# Mutating a minibinder against ZapA

The target is cell division protein ZapA from Niveibacterium.

Target sequence: MESVDFSVLGREYSVTMKPEERESFLTAVMMVDTKMREFEARTKAASDTLAVMTAINIAHELVQLQSGAGLDLPGYRRRMTAMGERIDAALAQQETLF

Starting minibinder sequence: QSLTIRPKNPGGGGSRRDLLFLALLIYLIASARVLINADNPEEAEEAISEAEEAVDRAIEEAES

Structure prediction before any mutation:
């Protein structure tokens, strides 16, 4: 396990992960940060709104993905949807955004 | 095997909103890792499993 530093929208984060996953993880972070910054350039939105816009964009790309090597795309879609619903439910319970 | 993502300069970390944003960020990174590893099911599955655990943990902290 190693400590890896990364940033998203200028905010710095740290994560502990296996050394062999570092390059793939940082590539994913760069993809997310790039997409969020592209939306930010087109609209003045808060960071959580930028994250939702980015999630919709990535979901669209996942729908177009074709599995060649045993990737369980319907299973992934189901699991990603469940995670999103849990996050949405938790956000809805946060009634006092201001 | 779990992802432990933390802000380096939390400033006022630990609010429910910050934890939920972190959960959303973990979700986004997992989605991107699946796209990047579209022809590598072992890595894609690991990315999603790690994200599920980390998202659950962040939500549990926010609701506690």

All structures and changes in binding described here come from computation, not from experiment.

## Along the binder's first helix

The first variant changes binder Leu28 to Ala. The leucine lies against target Val32, Ala51, Thr54 and Ala55. This variant is predicted to bind far more tightly and becomes the baseline. The alanine still meets target Val32 and Ala55, and binder Leu24 now reaches target Val52. The leucine was probably too bulky here, and a methyl group may let the helix settle better.

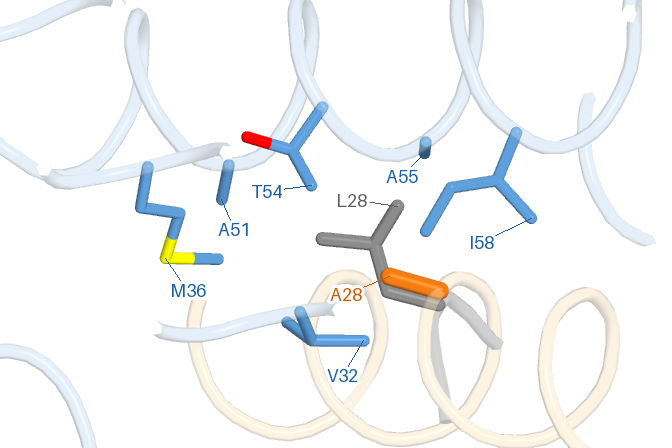
Binder Leu28 to Ala near target Val32 and Ala55, with the old side chain gray, the new one orange and target residues blue. Each close-up shows one of several predicted models, with close polar atoms joined by dashes; the discussion ignores those that don't recur across predictions.

Next come binder Leu24 to Tyr and Ile48 to Leu. Leu24 touches target Ala51, Val52 and Ile87, while Ile48, in the second helix, touches target Tyr76, Arg79 and Met80. The pair comes out behind in the prediction. Both new residues keep these partners, and the tyrosine adds a hydrogen bond to target Asp88, but binder Arg16 and Leu20 lose contact with target Ala90. A local gain may be offset farther along the helix.

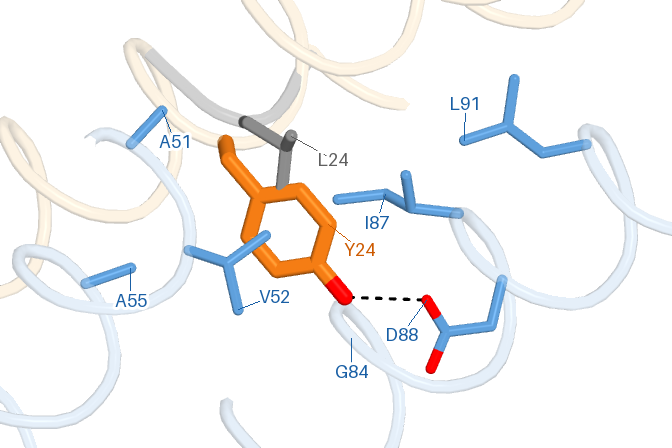
Binder Leu24 to Tyr, with target Val52, Ile87 and Asp88.

Binder Arg33 forms a salt bridge with target Glu21 and rests on target Phe25. Changing Arg33 to Ala is expected to hurt. The alanine only grazes target Ala28. Arginine likely suits this spot because it offers both a charged tip for the glutamate and a carbon stem for the aromatic ring.

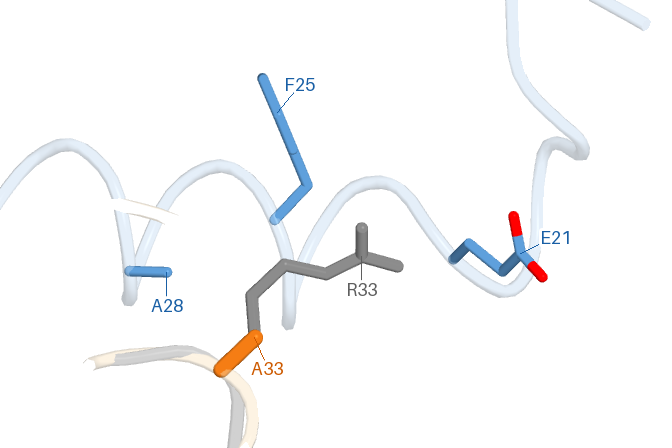
Binder Arg33 to Ala, with target Glu21, Phe25 and Ala28.

Another variant combines binder Leu22 to Phe and Ile36 to Ala. Leu22 just brushes target Tyr13, whereas Ile36 covers target Thr27, Ala28 and Met31. Predicted binding is far weaker, and the complex is too uncertain for its contacts to be read. Lost packing at 36 or crowding at 22 could be responsible.

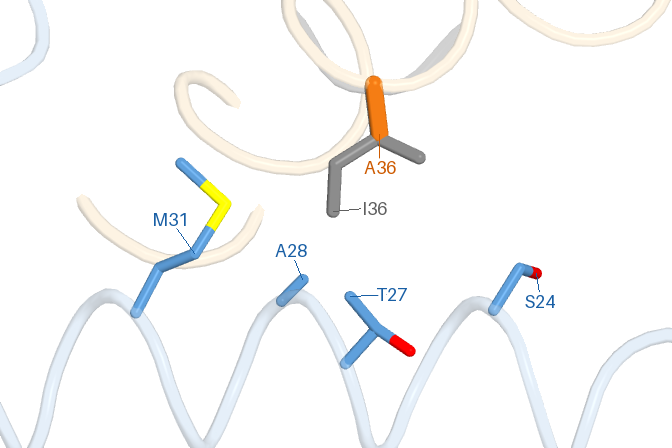
Binder Ile36 to Ala, with target Thr27, Ala28 and Met31.

## Both helices and their target partners

In the binder's second helix, Glu43 to Lys is paired with Ala51 to Gln. Glu43 sits near the like charge of target Glu21, and Ala51 lies against target Met83. The variant falls far behind in the prediction. The lysine finds no stable partner, the glutamine hardly meets target Met83, and binder Arg16 loses its hydrogen bond to target Ala90. A larger, polar residue may fit poorly at 51, though the two effects cannot be separated.

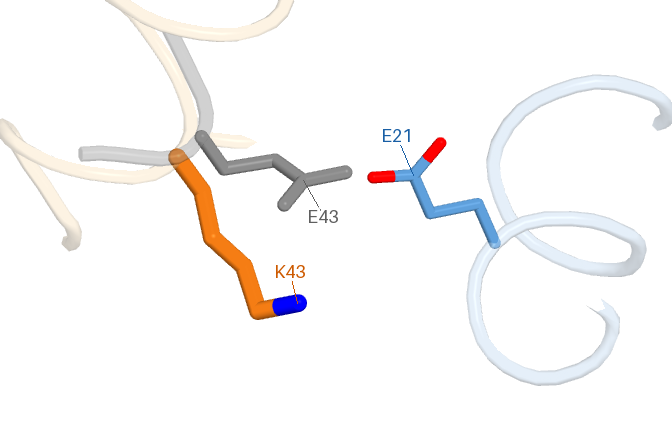
Binder Glu43 to Lys, with target Glu21.

Binder Tyr27 contacts target Ala55, Met80, Met83, Gly84 and Ile87, and donates a hydrogen bond to the backbone of that Met80. With Tyr27 to Leu, predicted binding is about unchanged, so the baseline stays. Leucine gives up the bond and target Gly84 but keeps the rest, while binder Ser31 and Val34 gain contact with target Met80. Hydrophobic packing seems to matter more here than the hydroxyl.

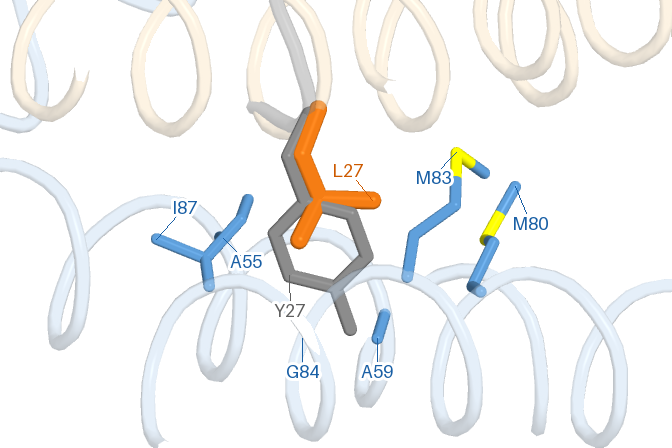
Binder Tyr27 to Leu, with target Met80, Met83 and Ile87.

Four binder mutations now arrive together: Thr4 to Asp, Leu24 to Tyr, Tyr27 to Leu and Ser31 to Ile. Thr4 skims the target strand around Val15, Ser31 touches target Ile58, and Leu24 and Tyr27 have the contacts given above. This combination is predicted to bind more tightly, and all four enter the baseline.

Binder Ile31 reaches target Ala55, Ile58, Ala59, Leu62 and Met80, plausibly filling a hydrophobic pocket that serine left mostly empty. Binder Tyr24 hydrogen-bonds to target Asp88 and the backbone of target Gly84, which the old Tyr27 touched. Binder Leu27 stays on the two methionines, and Asp4 makes little contact. No single mutation can take the credit.

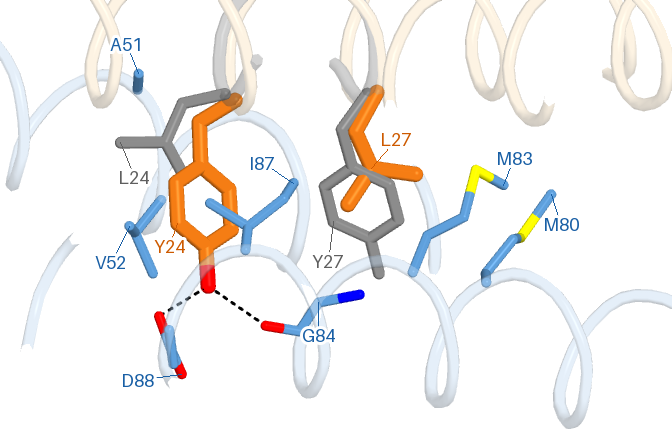
Binder Leu24 to Tyr and Tyr27 to Leu, with target Met80, Met83, Gly84 and Asp88.

## The rim of the interface

Early in the binder's first helix, Arg16 hydrogen-bonds to the backbone of target Ala90 and leans on target Gln94. Arg16 to Ile comes out behind in the prediction. Isoleucine keeps target Gln94 and adds target Phe98, but its side chain cannot donate a hydrogen bond. The new nonpolar contact apparently does not make up for that.

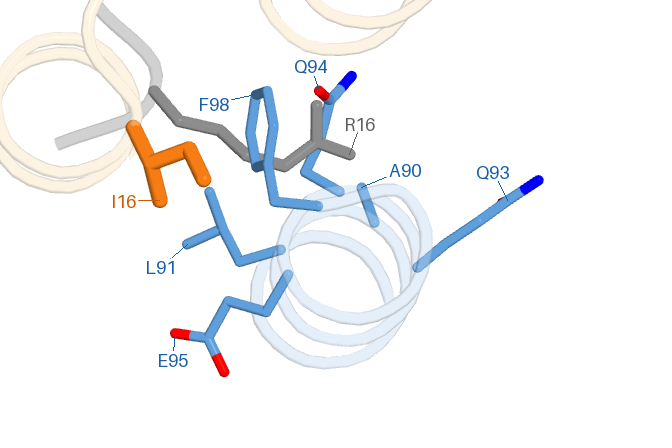
Binder Arg16 to Ile, with target Ala90, Gln94 and Phe98.

Binder Leu22 to Arg is tried with Ala51 to Met. The old residues touch target Tyr13 and Met83, respectively. Together the mutations are expected to hurt considerably. The arginine still contacts target Tyr13, but the methionine scarcely reaches target Met83, and binder Leu35 loses target Glu61. Position 51 may have little room, or 22 may need a compact hydrophobe. Neither has been changed alone.

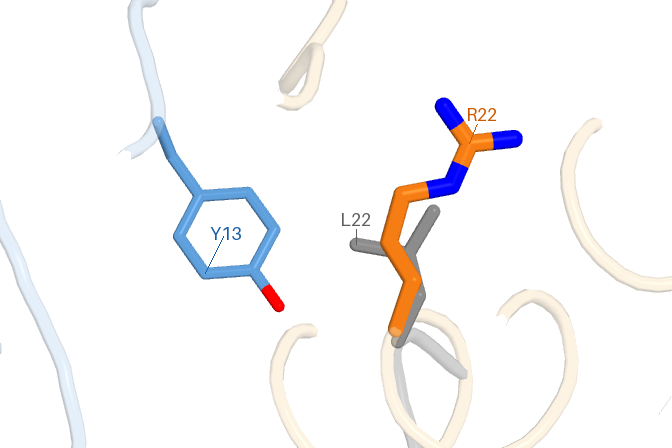
Binder Leu22 to Arg, with target Tyr13.

Binder Glu46 lies close to the like charge of target Glu21. Changing Glu46 to Gln makes no real difference to the prediction and is not kept. The amide replaces that repulsion with a hydrogen bond, while binder Phe21 loses target Met36. Such polar contacts may be worth little where water competes for them.

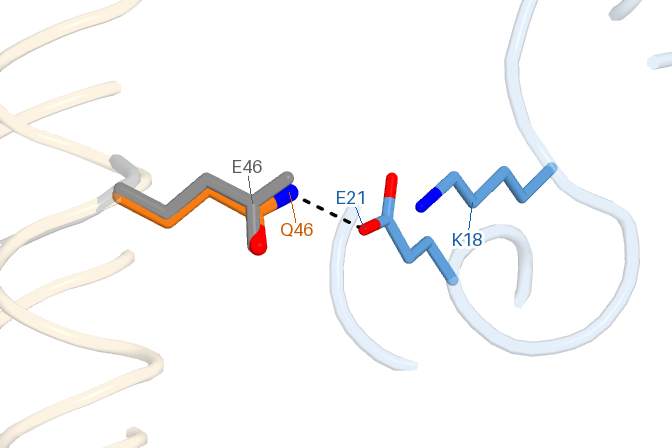
Binder Glu46 to Gln, with target Lys18 and Glu21.

The next variant carries binder Gln1 to Met, Ile29 to Thr, Ala38 to Asp and Asp56 to Ser. Gln1 has no lasting partner, Ile29 contacts target Phe25 and Val29, Ala38 grazes target Ala69 and Leu71, and Asp56 forms a salt bridge with target Arg86. It is predicted to bind more weakly. The new methionine brushes target Met1 and Lys18, the threonine loses target Val29, and the aspartate meets target Leu65. The serine keeps only a hydrogen bond to target Arg86. Losing that charge pair may contribute, but the cause is not isolated.

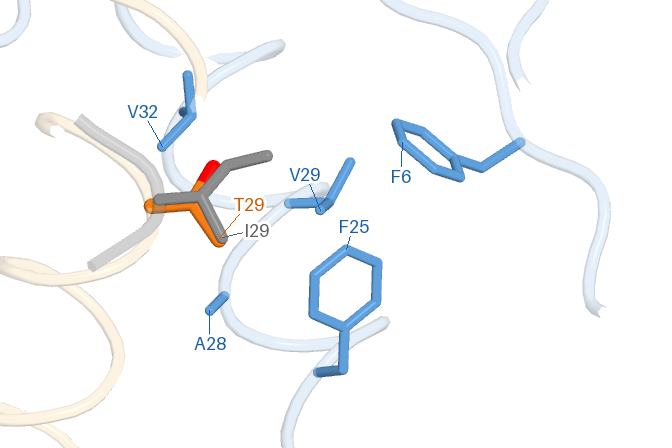
Binder Ile29 to Thr, with target Phe25 and Val29.

## Packing around the target's helices

Two binder aromatics are replaced, Phe21 to Leu and Tyr24 to Leu. Phe21 touches target Leu9, Arg11, Met36, Ser47 and Ala51, while Tyr24 packs around target Val52 and Ile87 and makes its hydrogen bonds. The prediction is level with the baseline, which is retained. Binder Leu21 contacts target Arg11, Ser47 and Asp48, and Leu24 keeps the packing without the bonds. Neither ring appears essential.

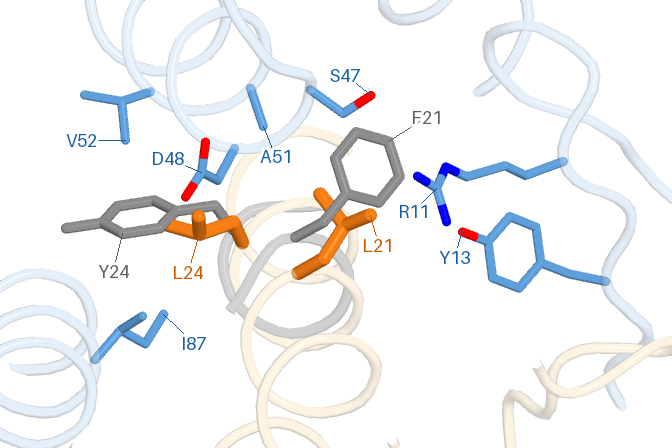
Binder Phe21 to Leu and Tyr24 to Leu, with target Arg11, Ser47, Val52 and Ile87.

Binder Glu52 pairs with target Arg79 and lies against target Met83. Mutating Glu52 to Tyr is expected to hurt. The ring keeps the methionine contact, but the salt bridge disappears and binder Ala51 also loses target Met83. An acid probably complements this arginine-bearing helix better than extra bulk does.

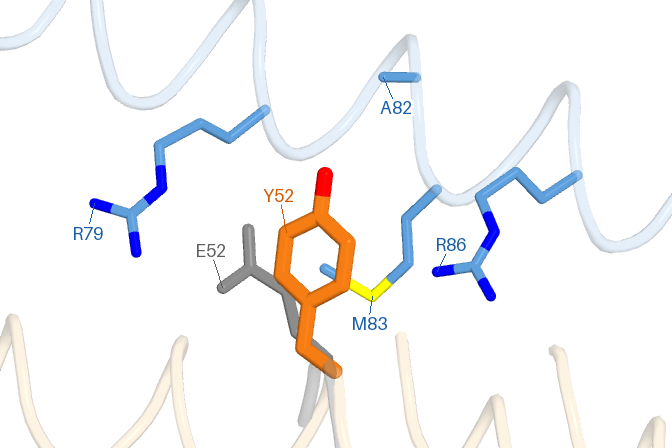
Binder Glu52 to Tyr, with target Arg79 and Met83.

Binder Leu20 to Ile is then combined with Ile48 to Leu. Leu20 touches target Asp48, Leu91 and Ala92, and Ile48 touches target Tyr76, Arg79, Met80 and Met83. This variant comes out ahead in the prediction, and both mutations join the baseline. Binder Ile20 now rests on target Ala90 and Leu91, while Leu48 keeps the same partners. A subtle improvement in shape is plausible, though the contacts do not establish it. Leu48 also appeared in a variant predicted to be weaker, so its effect may depend on context, or Ile20 may supply the gain.

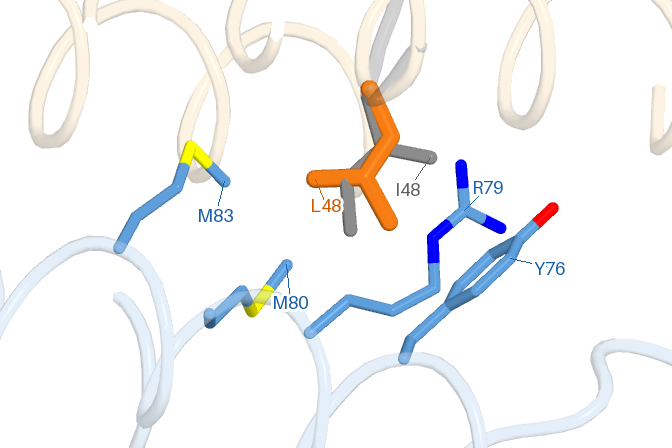
Binder Ile48 to Leu, with target Tyr76, Arg79, Met80 and Met83.

Where the binder's first helix ends, Asn37 to Leu accompanies Ala38 to Lys. Both old residues skim target Leu71, and Ala38 also grazes target Leu65 and Ala69. The pair is expected neither to help nor to hurt and is set aside. The leucine brushes target Ser24 and the lysine lies on target Leu65, while binder Pro41 loses target Leu71. One peripheral contact seems to replace another.

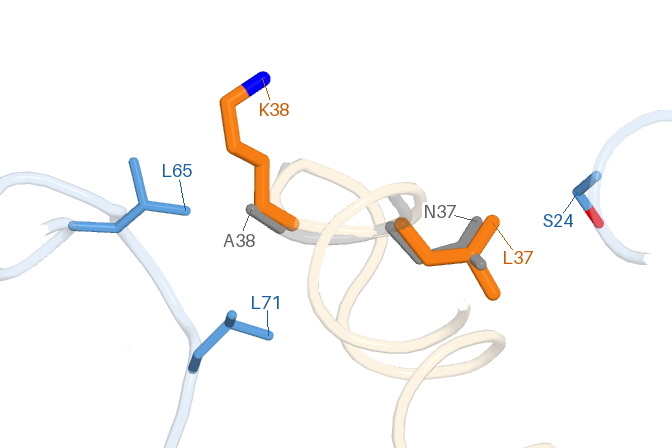
Binder Asn37 to Leu and Ala38 to Lys, with target Ser24, Leu65 and Leu71.

A broader variant makes binder Tyr24 to Gly, Ile29 to Thr, Glu43 to Arg and Val55 to Ile. Tyr24 touches target Asp48, Val52 and Ile87 and bonds to target Asp88. Ile29 contacts target Phe25 and Val29, Glu43 is near target Glu21, and Val55 meets target Met83 and Ile87. Predicted binding stays about the same, as does the baseline.

The glycine gives up nearly all its contacts and the threonine loses target Val29, while the isoleucine keeps the valine's partners. The arginine forms a salt bridge with target Glu21 and a hydrogen bond to the backbone of target Glu20. These gains may offset the lost packing, or that packing may count for little.

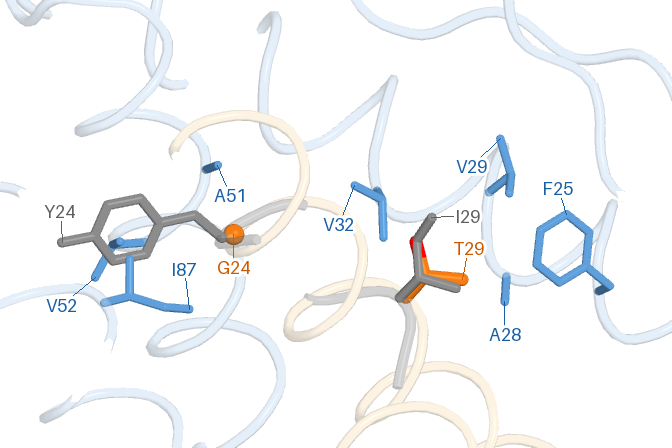
Binder Tyr24 to Gly and Ile29 to Thr, with target Phe25, Val29, Val52 and Ile87.

## The hydrophobic face and the chain ends

Binder Phe21 to Tyr, Val34 to Trp, Leu48 to Asp and Glu63 to Tyr are made together. Phe21 contacts target Arg11, Ser47 and Ala51, and Glu63 grazes target Ala90 and Gln93. Val34 and Leu48 share target Tyr76 and Met80, with Val34 also touching target Leu62. The variant is predicted to bind far more weakly, and no reliable complex emerges. A large ring at 34 and a charge at 48 could each disrupt their shared hydrophobic patch, but neither is tested alone.

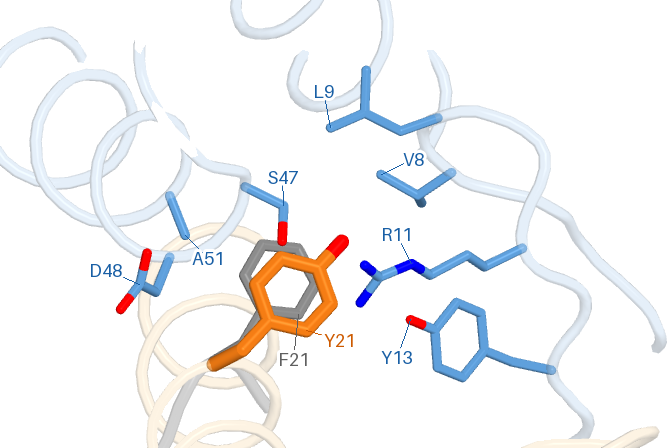
Binder Phe21 to Tyr, with target Arg11, Ser47 and Ala51.

Binder Gln1 only brushes target Met1. On its own, Gln1 to Met comes out far behind in the prediction. The methionine settles on target Lys18, while binder Leu3, Ile20 and Tyr24 lose target Val15, Ala90 and Asp48, respectively. Other contacts form, and the shifts do not clearly explain so large a drop. This mutation may also have contributed to the earlier predicted loss that included it.

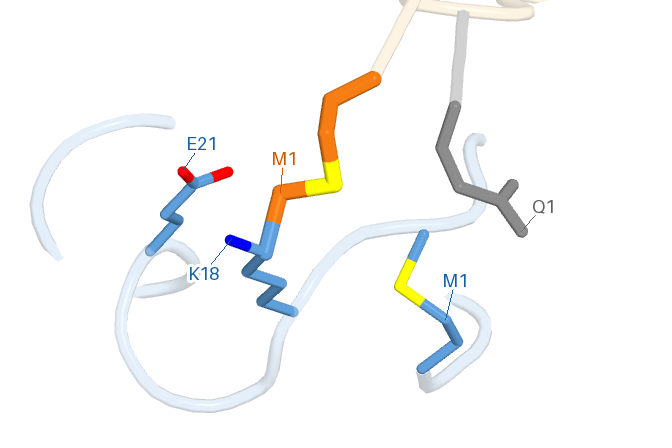
Binder Gln1 to Met, with target Met1, Lys18 and Glu21.

## The resulting complex

The best design carries Thr4 to Asp, Leu20 to Ile, Leu24 to Tyr, Tyr27 to Leu, Leu28 to Ala, Ser31 to Ile and Ile48 to Leu. It is predicted to bind far more tightly than the starting minibinder, with a confidently modelled interface.

Final sequence: QSLDIRPKNPGGGGSRRDLIFLAYLILAIAIARVLINADNPEEAEEALSEAEEAVDRAIEEAES

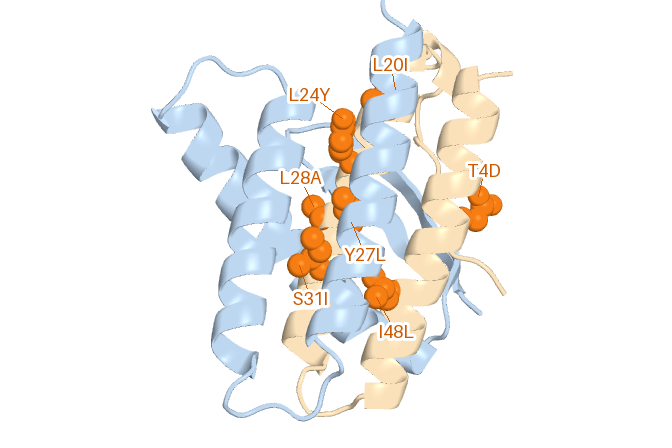
The whole final complex, with the target pale blue, the binder pale orange and side chains that differ from the start as orange spheres.

## What ZapA wants from a binder

The predictions favor a hydrophobic helical face with carefully sized side chains. The clearest lesson is a small residue at binder position 28, opposite target Val32 and Ala55. Around it, the favored design puts Ile31 near target Ile58, and Leu27, Val34 and Leu48 on target Met80. Binder Ile36 covers target Met31, and Ile20 meets target Leu91. Binder Arg6 and Lys8, never varied, make backbone hydrogen bonds with a target strand.

At the rim, the predictions favor keeping three polar links: binder Arg16 to the backbone of target Ala90, binder Arg33 to target Glu21, and binder Glu52 to target Arg79. Binder positions 21, 24, 27, 37, 38 and 46 accept some substitutions with little predicted change.

They argue against leucine at binder position 28, methionine at 1, and nonpolar or aromatic replacements for those three links. With less certainty, because the mutations came in groups, they also discourage enlarging binder residues 22, 34 or 51, trimming 36, and placing a charge at 48.